Engineer: The target is a DUF1244 domain-containing protein from Erythrobacteraceae: MTTNAPDALDQLDDAVAAEAFRRLVRHLRHRHDAQNIELMGLAGFCRNCLADWIRDAGFEGDKLAARELIHGMPMDEWKSTRQAPATEEQLARMEASIAKNRVE

The starting antibody Fv, numbered sequentially along its heavy (H:) and light (L:) chains, is: VH: QVQLQQSGPRLVRPSQTLSLTCAISGDSLSYSLSGVSWIRQSPSRGLEWLGRTYYSFRWKNDYAVSVKSRITVNPDTSRNQFTLQLNSVTPEDTALYYCARSDITDGDFYFDYWGQGTLVTVSS VL: QSALTQPASVSGSPGQSITISCTGTSSDVEGLIDVSWYQQHPDKAPKVLLYDVSKRPSGVSSRFSGSKSGNTASLTISGLQAEDQADYHCSSDTSTDITVFGGGTKLTVL

Computed backbone of the complex, before any changes:
């Protein structure tokens, strides 16, 4: 069913959206027990996706700078202190989940 | 399991467009989020990554600076294929061309499956 | 010149361990991102040995190990075997969303 009305999300004040986004990022940093591979398997996106999205939206830094901004630390530090190796089951779940991201 | 099969001409004349196709079996582009890169190899340059296409919430392309003005890499989800087009070729484009699937682990790329290679000669 | 520098050749005897280095130049690679290593036998396509510096895909022998320190990554092959004689290529993603390869290293097993 198509609609002629604008999406109400597009009308959300930018300052409100920005504060909510910052809260999301900080929450994800706090919840480092939720691995990027697990987020990918559950919802088809992870912290690296958020880094990609701010770059798509116009963040002036490069890929590494965006990842560090989202993770709150250098990526080498995150990988060595927070990230566990992915299991075969996690990789399979991620692969299936990412396939659902396709939008027509 | 996953296999990449390449096709395309082995001889291309200078100034023409080099077109290669990479067909994927054992995986489906319609719902796969793995990307495909094109990589070439010559004695003088070794392995040289040319570009890729991949899906991450939209189709995206990255191209090597050296060929960015001449290259296009496209998915063809209906045929489960990727294509390379390299315009305005010269004899320096003579090389063994590979397609390779990129596994997108945590947003990073490495090449887990490679095509058999296609030796392309650019000569009059 | 490759953005990643590898020795042109290395050699070892069966049973020995050898290490192949991969060093990024400062202008093209910052910190070596997601280093991967590929083995290539004559007339064959490359085959991945390691990704993300040290991770082995299923089916790759534990004789292959990797590490990184600063701007240099290393591939170590322990217990050299005759079938290890091949070309070895390192690859790194860059902060500018492109991928680069080293110049390759020919390993001779004597």
């Amino acid at each position: 069913m198509t609609t002629n009305a604008p999406d109400a999300l597009d009308q959300l004040d930018d300052a409100v959206a920005a504060e909510a986004f910052r809260r999301l990022v900080r929450h994800l940093r706090h919840r480092h027990d939720a691995q990027n591979i697990e987020l990918m398997g559950l919802a088809g996106f992870c912290r690296n996706c958020l880094a990609d999205w701010i770059r798509d939206a116009g963040f002036e830094g490069d890929k590494l700078a965006a990842r560090e901004l989202i993770h709150g630390m250098p990526m080498d530090e995150w990988k060595s202190t927070r990230q566990a190796p992915a299991t075969e089951e996690q990789l399979a779940r991620m692969e299936a989940s990412i396939a659902k991201n396709r939008v027509e | 399991q996953v296999q990449l099969q390449q096709s395309g001409p082995r001889l291309v004349r200078p100034s023409q467009t080099l077109s290669l196709t990479c067909a994927i079996s054992g995986d489906s582009l319609s719902y796969s989020l793995s990307g495909v890169s094109w990589i070439r190899q010559s004695p003088s340059r070794g392995l040289e990554w040319l570009g890729r296409t991949y899906y991450s919430f939209r189709w995206k392309n990255d191209y090597a600076v050296s060929v960015k003005s001449r290259i296009t890499v496209n998915p063809d989800t209906s045929r489960n294929q990727f294509t390379l087009q390299l315009n305005s070729v010269t004899p320096e484009d003579t090389a063994l061309y590979y397609c390779a699937r990129s596994d997108i682990t945590d947003g990073d790329f490495y090449f887990d499956y490679w095509g058999q290679g296609t030796l392309v000669t650019v000569s009059s | 010149q490759s953005a990643l520098t590898q020795p042109a050749s290395v050699s070892g005897s069966p049973g020995q361990s050898i290490t192949i280095s991969c060093t990024g130049t400062s202008s093209d690679v910052e910190g070596l991102i997601d280093v991967s290593w590929y083995q290539q036998h004559p007339d064959k396509a490359p085959k991945v040995l390691l990704y993300d510096v040290s991770k082995r895909p299923s089916g790759v022998s534990s004789r292959f190990s990797g590490s990184k320190s600063g701007n240099t990554a290393s591939l170590t092959i322990s217990g050299l075997q005759a079938e290890d004689q091949a070309d070895y290529h390192c690859s790194s993603d860059t902060s500018t969303d492109i991928t680069v390869f080293g110049g390759g290293t020919k390993l001779t097993v004597l």

Analyst: All structures and binding effects here are predicted by computation rather than measured in experiments.

Engineer: What does the first round's mutation, H:T105→V in CDR-H3, do?

Analyst: It ranks better and becomes the running best. Threonine has no consistent target contact, while valine grazes target L91 and M94. Elsewhere, H:L33 loses its packing against target A99. Trading a hydroxyl for a methyl probably suits these nonpolar neighbors, though the contact is light.

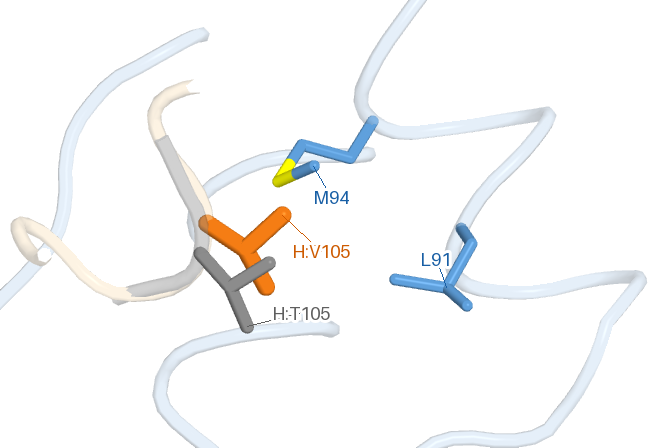
H:T105→V, with the old side chain in gray, the new one in orange, and target L91 and M94 in blue. The close-ups each come from a single predicted structure, whose polar contacts are dashed; a bond that most other predictions lack is treated as absent in the text.

Engineer: And H:D103→K, in the same loop?

Analyst: This is computed to be favorable, so it joins H:V105 in the running best. Aspartate puts a negative charge near target E95, whereas lysine forms a salt bridge with that glutamate. The likely benefit is that one mutation both removes a repulsion and adds an attraction.

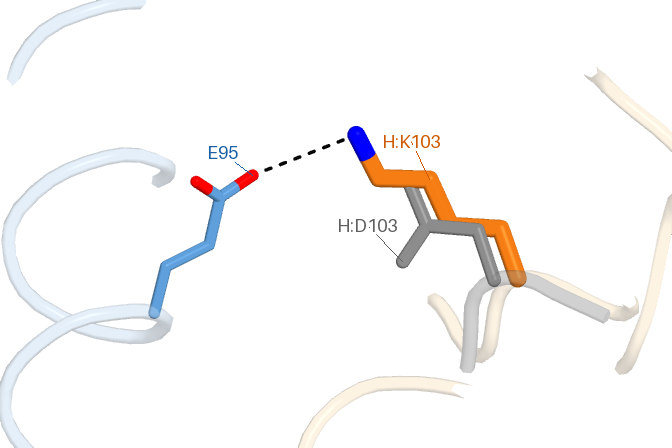
H:D103→K beside target E95.

Engineer: How does L:S95→D in CDR-L3 fare?

Analyst: It ranks worse, and serine stays. Serine hydrogen-bonds to target D62, rests against D62 and L64, and shares a backbone hydrogen bond with target K63. Aspartate keeps the K63 and L64 contacts but brings its charge close to D62. That repulsion plausibly outweighs a salt bridge gained between L:D34 and target K79.

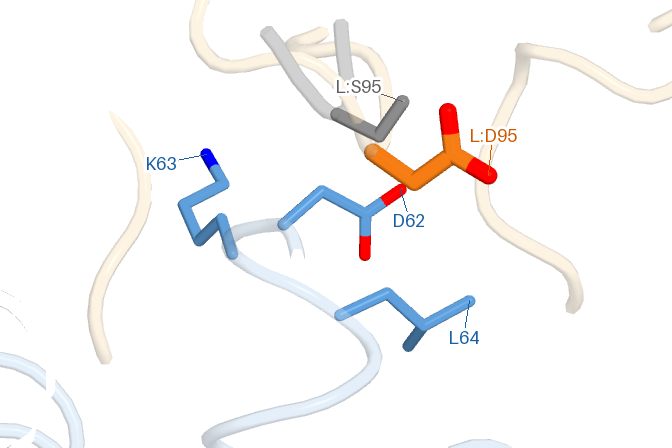
L:S95→D with target D62, K63 and L64.

Engineer: What about H:D106→T in CDR-H3?

Analyst: The variant is a poorer predicted binder and is set aside. Aspartate hydrogen-bonds to target N48 and Q83. Threonine retains only a backbone bond to N48 and instead lies against target N36 and I37. Target K79 also switches its salt bridge from L:D52 to L:D34. The new packing seems not to repay the lost polar contacts.

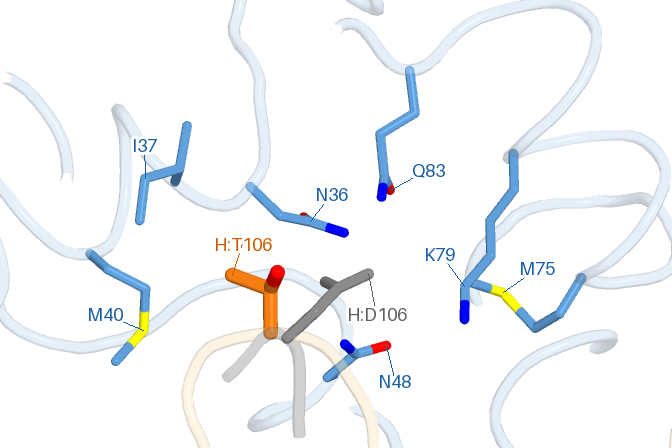
H:D106→T among target N36, I37, N48, K79 and Q83.

Engineer: What happens with H:F57→L in CDR-H2?

Analyst: It ranks far worse than the running best. Phenylalanine nestles against target F45, C49 and W53, but leucine reaches only W53. Hydrogen bonds from H:D106 to target N48 and from L:S95 to target D62 also disappear, although L:S58 gains one to target E88. Hydrophobicity alone appears insufficient, as this aromatic patch probably needs a broad, flat ring to cover it.

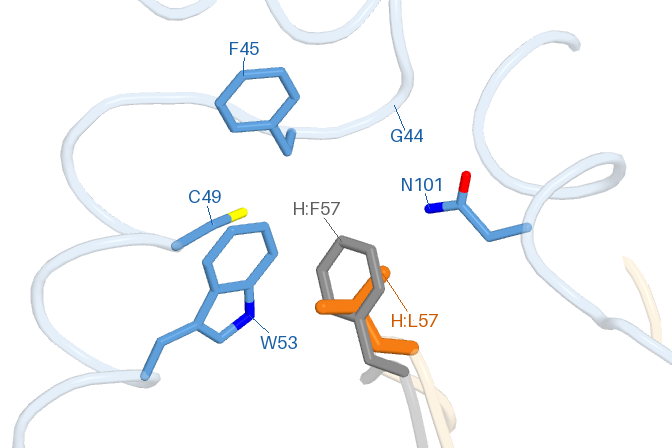
H:F57→L with target F45, C49 and W53.

Engineer: Back in CDR-H3, what does H:G107→M give?

Analyst: The ranking is about the same, so glycine remains. Both residues make a backbone hydrogen bond to target R67. Methionine adds packing against target N48 and C49, while H:D106 loses a hydrogen bond to N48. There is evidently room for a side chain, but the gain and loss may cancel.

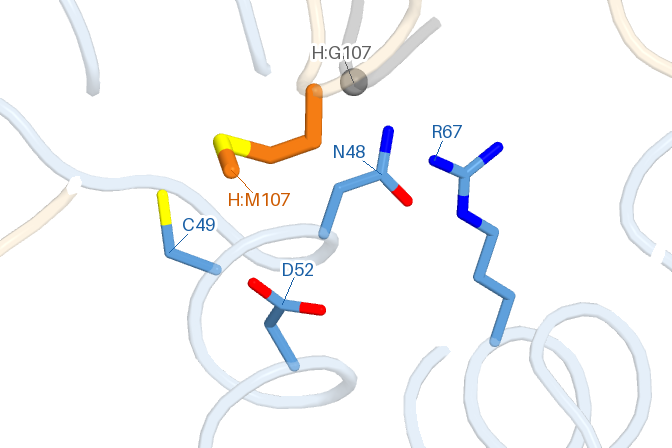
H:G107→M near target N48, C49, D52 and R67.

Engineer: And H:Y31→F in CDR-H1?

Analyst: Predicted binding is essentially unchanged, and tyrosine is kept. Tyrosine just brushes target R102, and phenylalanine makes similarly faint contact with target A99. With so little engagement either way, the hydroxyl seems to matter little.

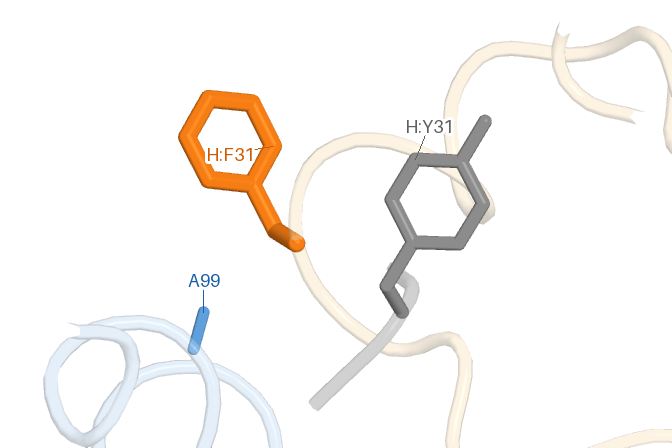
H:Y31→F near target A99, with the old binder overlaid on the new pose.

Engineer: How does L:S95→L compare?

Analyst: It ranks about level with the running best and is not adopted. Leucine gives up the hydrogen bond to target D62 but preserves the packing against target D62 and L64 and the backbone bond to K63. Meanwhile, H:L29 gains a backbone hydrogen bond to target R102, and L:I33 leaves target L64. Serine's hydroxyl therefore looks dispensable, which points to charge as aspartate's problem here.

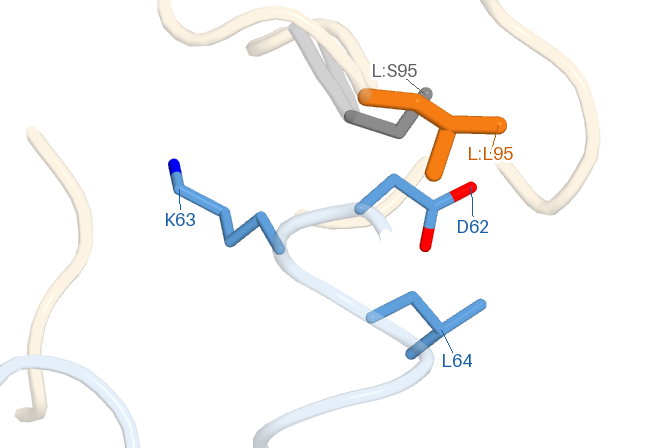
L:S95→L alongside target D62, K63 and L64.

Engineer: What is the result for H:F57→K?

Analyst: It is computed to be strongly unfavorable. Lysine abandons the patch of target F45, C49 and W53 and only skims target D56. The binder shifts, losing the H:R58 salt bridge to D56 and the hydrogen bonds from H:D106 to target N48 and L:S95 to target D62. This suggests that the ring helps position the whole antibody, a job a flexible, charged side chain does poorly on a nonpolar surface.

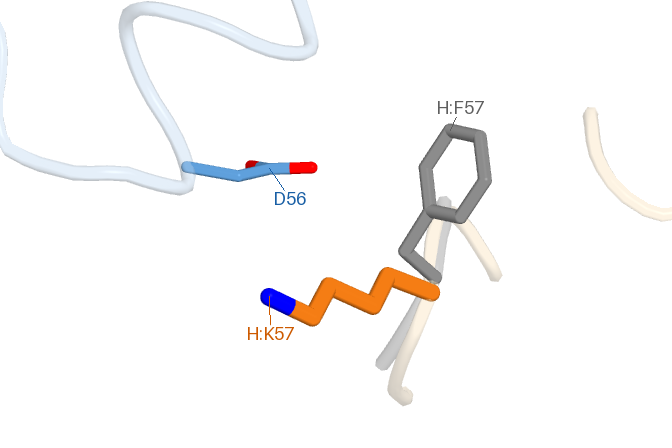
H:F57→K near target D56, with the old binder superimposed on the new pose.

Engineer: What about H:K60→N, also in CDR-H2?

Analyst: That ranks worse, so lysine stays. Its salt bridge with target D56 disappears, and asparagine finds no lasting partner. The shorter, neutral amide presumably lacks both the reach and the charge to engage that acid.

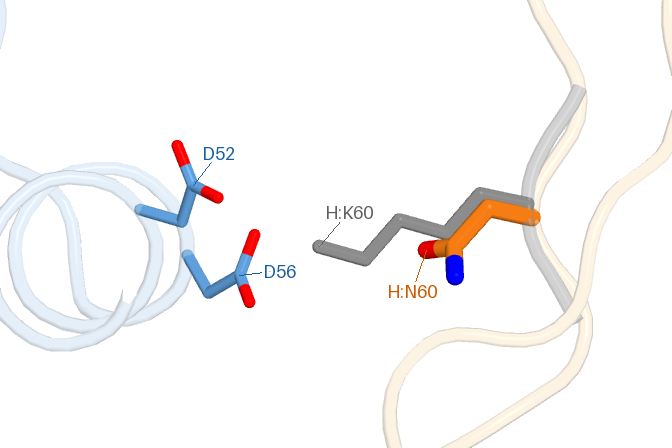
H:K60→N with target D52 and D56.

Engineer: How does the round with L:D97→A in CDR-L3 turn out?

Analyst: It yields a poorer predicted binder. Aspartate forms a salt bridge with target R55, whereas alanine makes only glancing contact with target R55 and K63. Losing the charge pair is the likely cost, since a methyl group offers little to these basic residues.

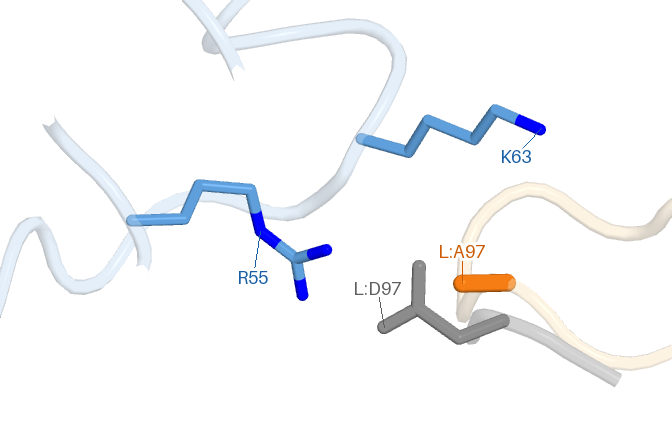
L:D97→A beside target R55 and K63.

Engineer: And H:S32→W in CDR-H1?

Analyst: The mutation is computed to be unfavorable and is dropped. Serine hardly reaches target A99, while tryptophan presses against target N101 and R102. The L:S95 hydrogen bond to target D62 is lost, but L:S95→L loses that too without a net penalty. The contacts do not really explain this result.

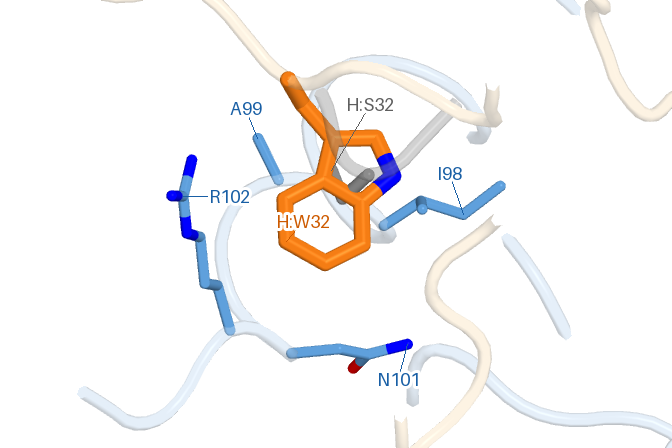
H:S32→W among target I98, A99, N101 and R102.

Engineer: What does H:F57→Q do?

Analyst: It makes a far poorer predicted binder, so phenylalanine remains. Glutamine holds on to target W53 but not F45 or C49. H:D106 loses a hydrogen bond to target N48, and L:S95 loses its bonds to target D62 and the K63 backbone. Aliphatic, charged and polar replacements all fall well short, which supports a need for the ring's size and shape.

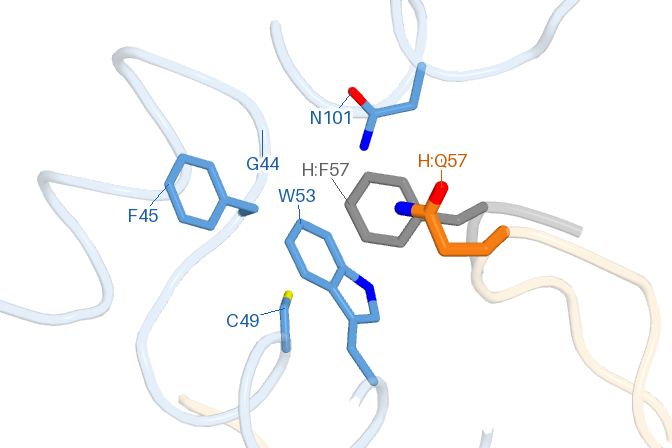
H:F57→Q with target F45, C49 and W53.

Engineer: How about L:D97→V?

Analyst: This ranks far worse, leaving the running best as it is. Valine exchanges the salt bridge with target R55 for packing against target K63. L:I33 moves from target L64 to K79, which also gains salt bridges with H:D106 and L:D34. As with alanine, the missing R55 pairing is the probable cause, though the contacts leave unclear why valine costs more.

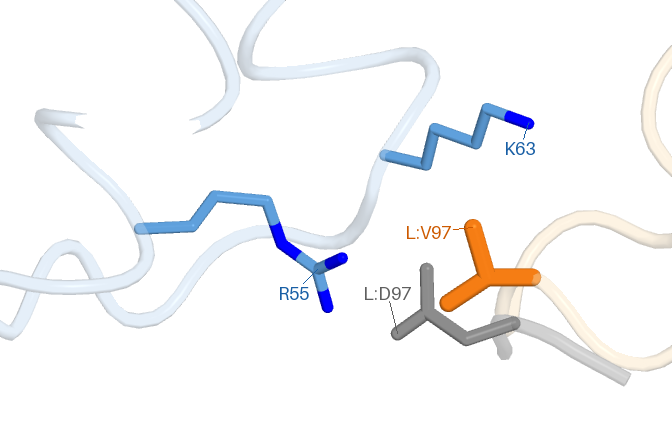
L:D97→V near target R55 and K63.

Engineer: What comes of L:D34→Y in CDR-L1?

Analyst: The result is a better predicted binder, and it becomes the running best. Going into this round, the aspartate has no stable target contact, whereas tyrosine hydrogen-bonds to target R67. H:V105 settles against target L91, and L:I33 gains packing against target D76 and a backbone hydrogen bond to K79. In exchange, H:D108 loses salt bridges to target K63 and R67, and H:D106 loses a hydrogen bond to target N48. Tyrosine's longer reach may help, but its own bond cannot be separated from this wider rearrangement.

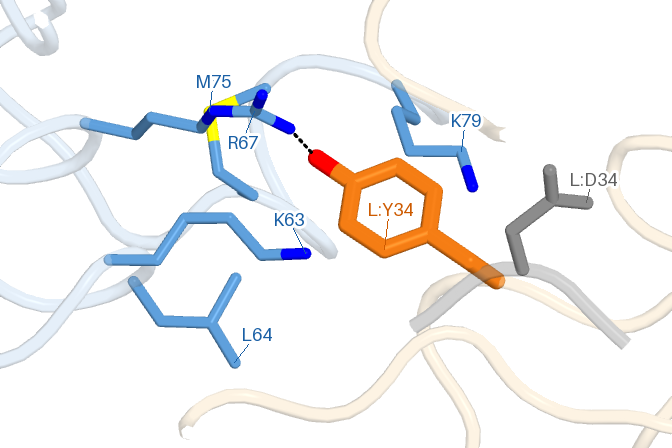
L:D34→Y among target K63, L64, R67, M75 and K79.

Engineer: Which design is best overall?

Analyst: The one carrying H:T105→V, H:D103→K and L:D34→Y ranks far better than the start, and its interface is predicted with confidence. Its sequence is: VH: QVQLQQSGPRLVRPSQTLSLTCAISGDSLSYSLSGVSWIRQSPSRGLEWLGRTYYSFRWKNDYAVSVKSRITVNPDTSRNQFTLQLNSVTPEDTALYYCARSKIVDGDFYFDYWGQGTLVTVSS VL: QSALTQPASVSGSPGQSITISCTGTSSDVEGLIYVSWYQQHPDKAPKVLLYDVSKRPSGVSSRFSGSKSGNTASLTISGLQAEDQADYHCSSDTSTDITVFGGGTKLTVL

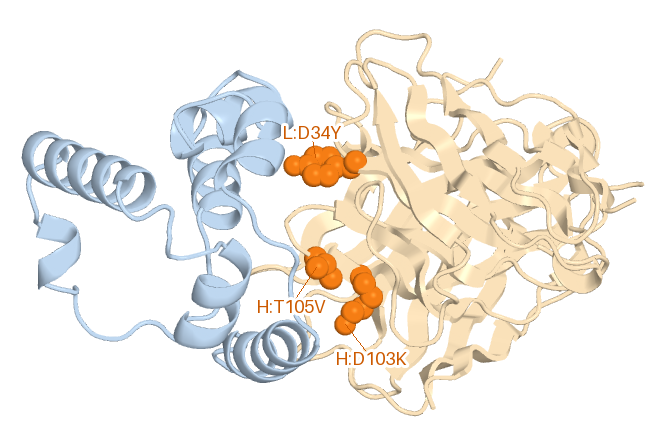
The whole final complex, with the target in pale blue, the binder in pale orange, and side chains that differ from the start as orange spheres.

Engineer: What does this target want from a binder?

Analyst: Above all, the predictions favor phenylalanine at H:57 against target F45, C49 and W53. They also favor matched charges, with lysine at H:60 for target D56, lysine at H:103 for target E95, and aspartate at L:97 for target R55. A small nonpolar valine suits H:105 near target L91, and tyrosine suits L:34 near target R67. Aspartate is preferred to threonine at H:106, by target Q83.

The final model also pairs H:R58 with target D56, L:D52 with target K79, L:K68 with target D76, and L:D93 with target K63, though no mutation tests these directly. There is some latitude for phenylalanine at H:31, methionine at H:107 and leucine at L:95.

The predictions argue against removing the ring at H:57, breaking the charge pairs at H:60 or L:97, and placing acids beside target D62 or E95. They also discourage adding bulk merely for more contact, as with tryptophan at H:32.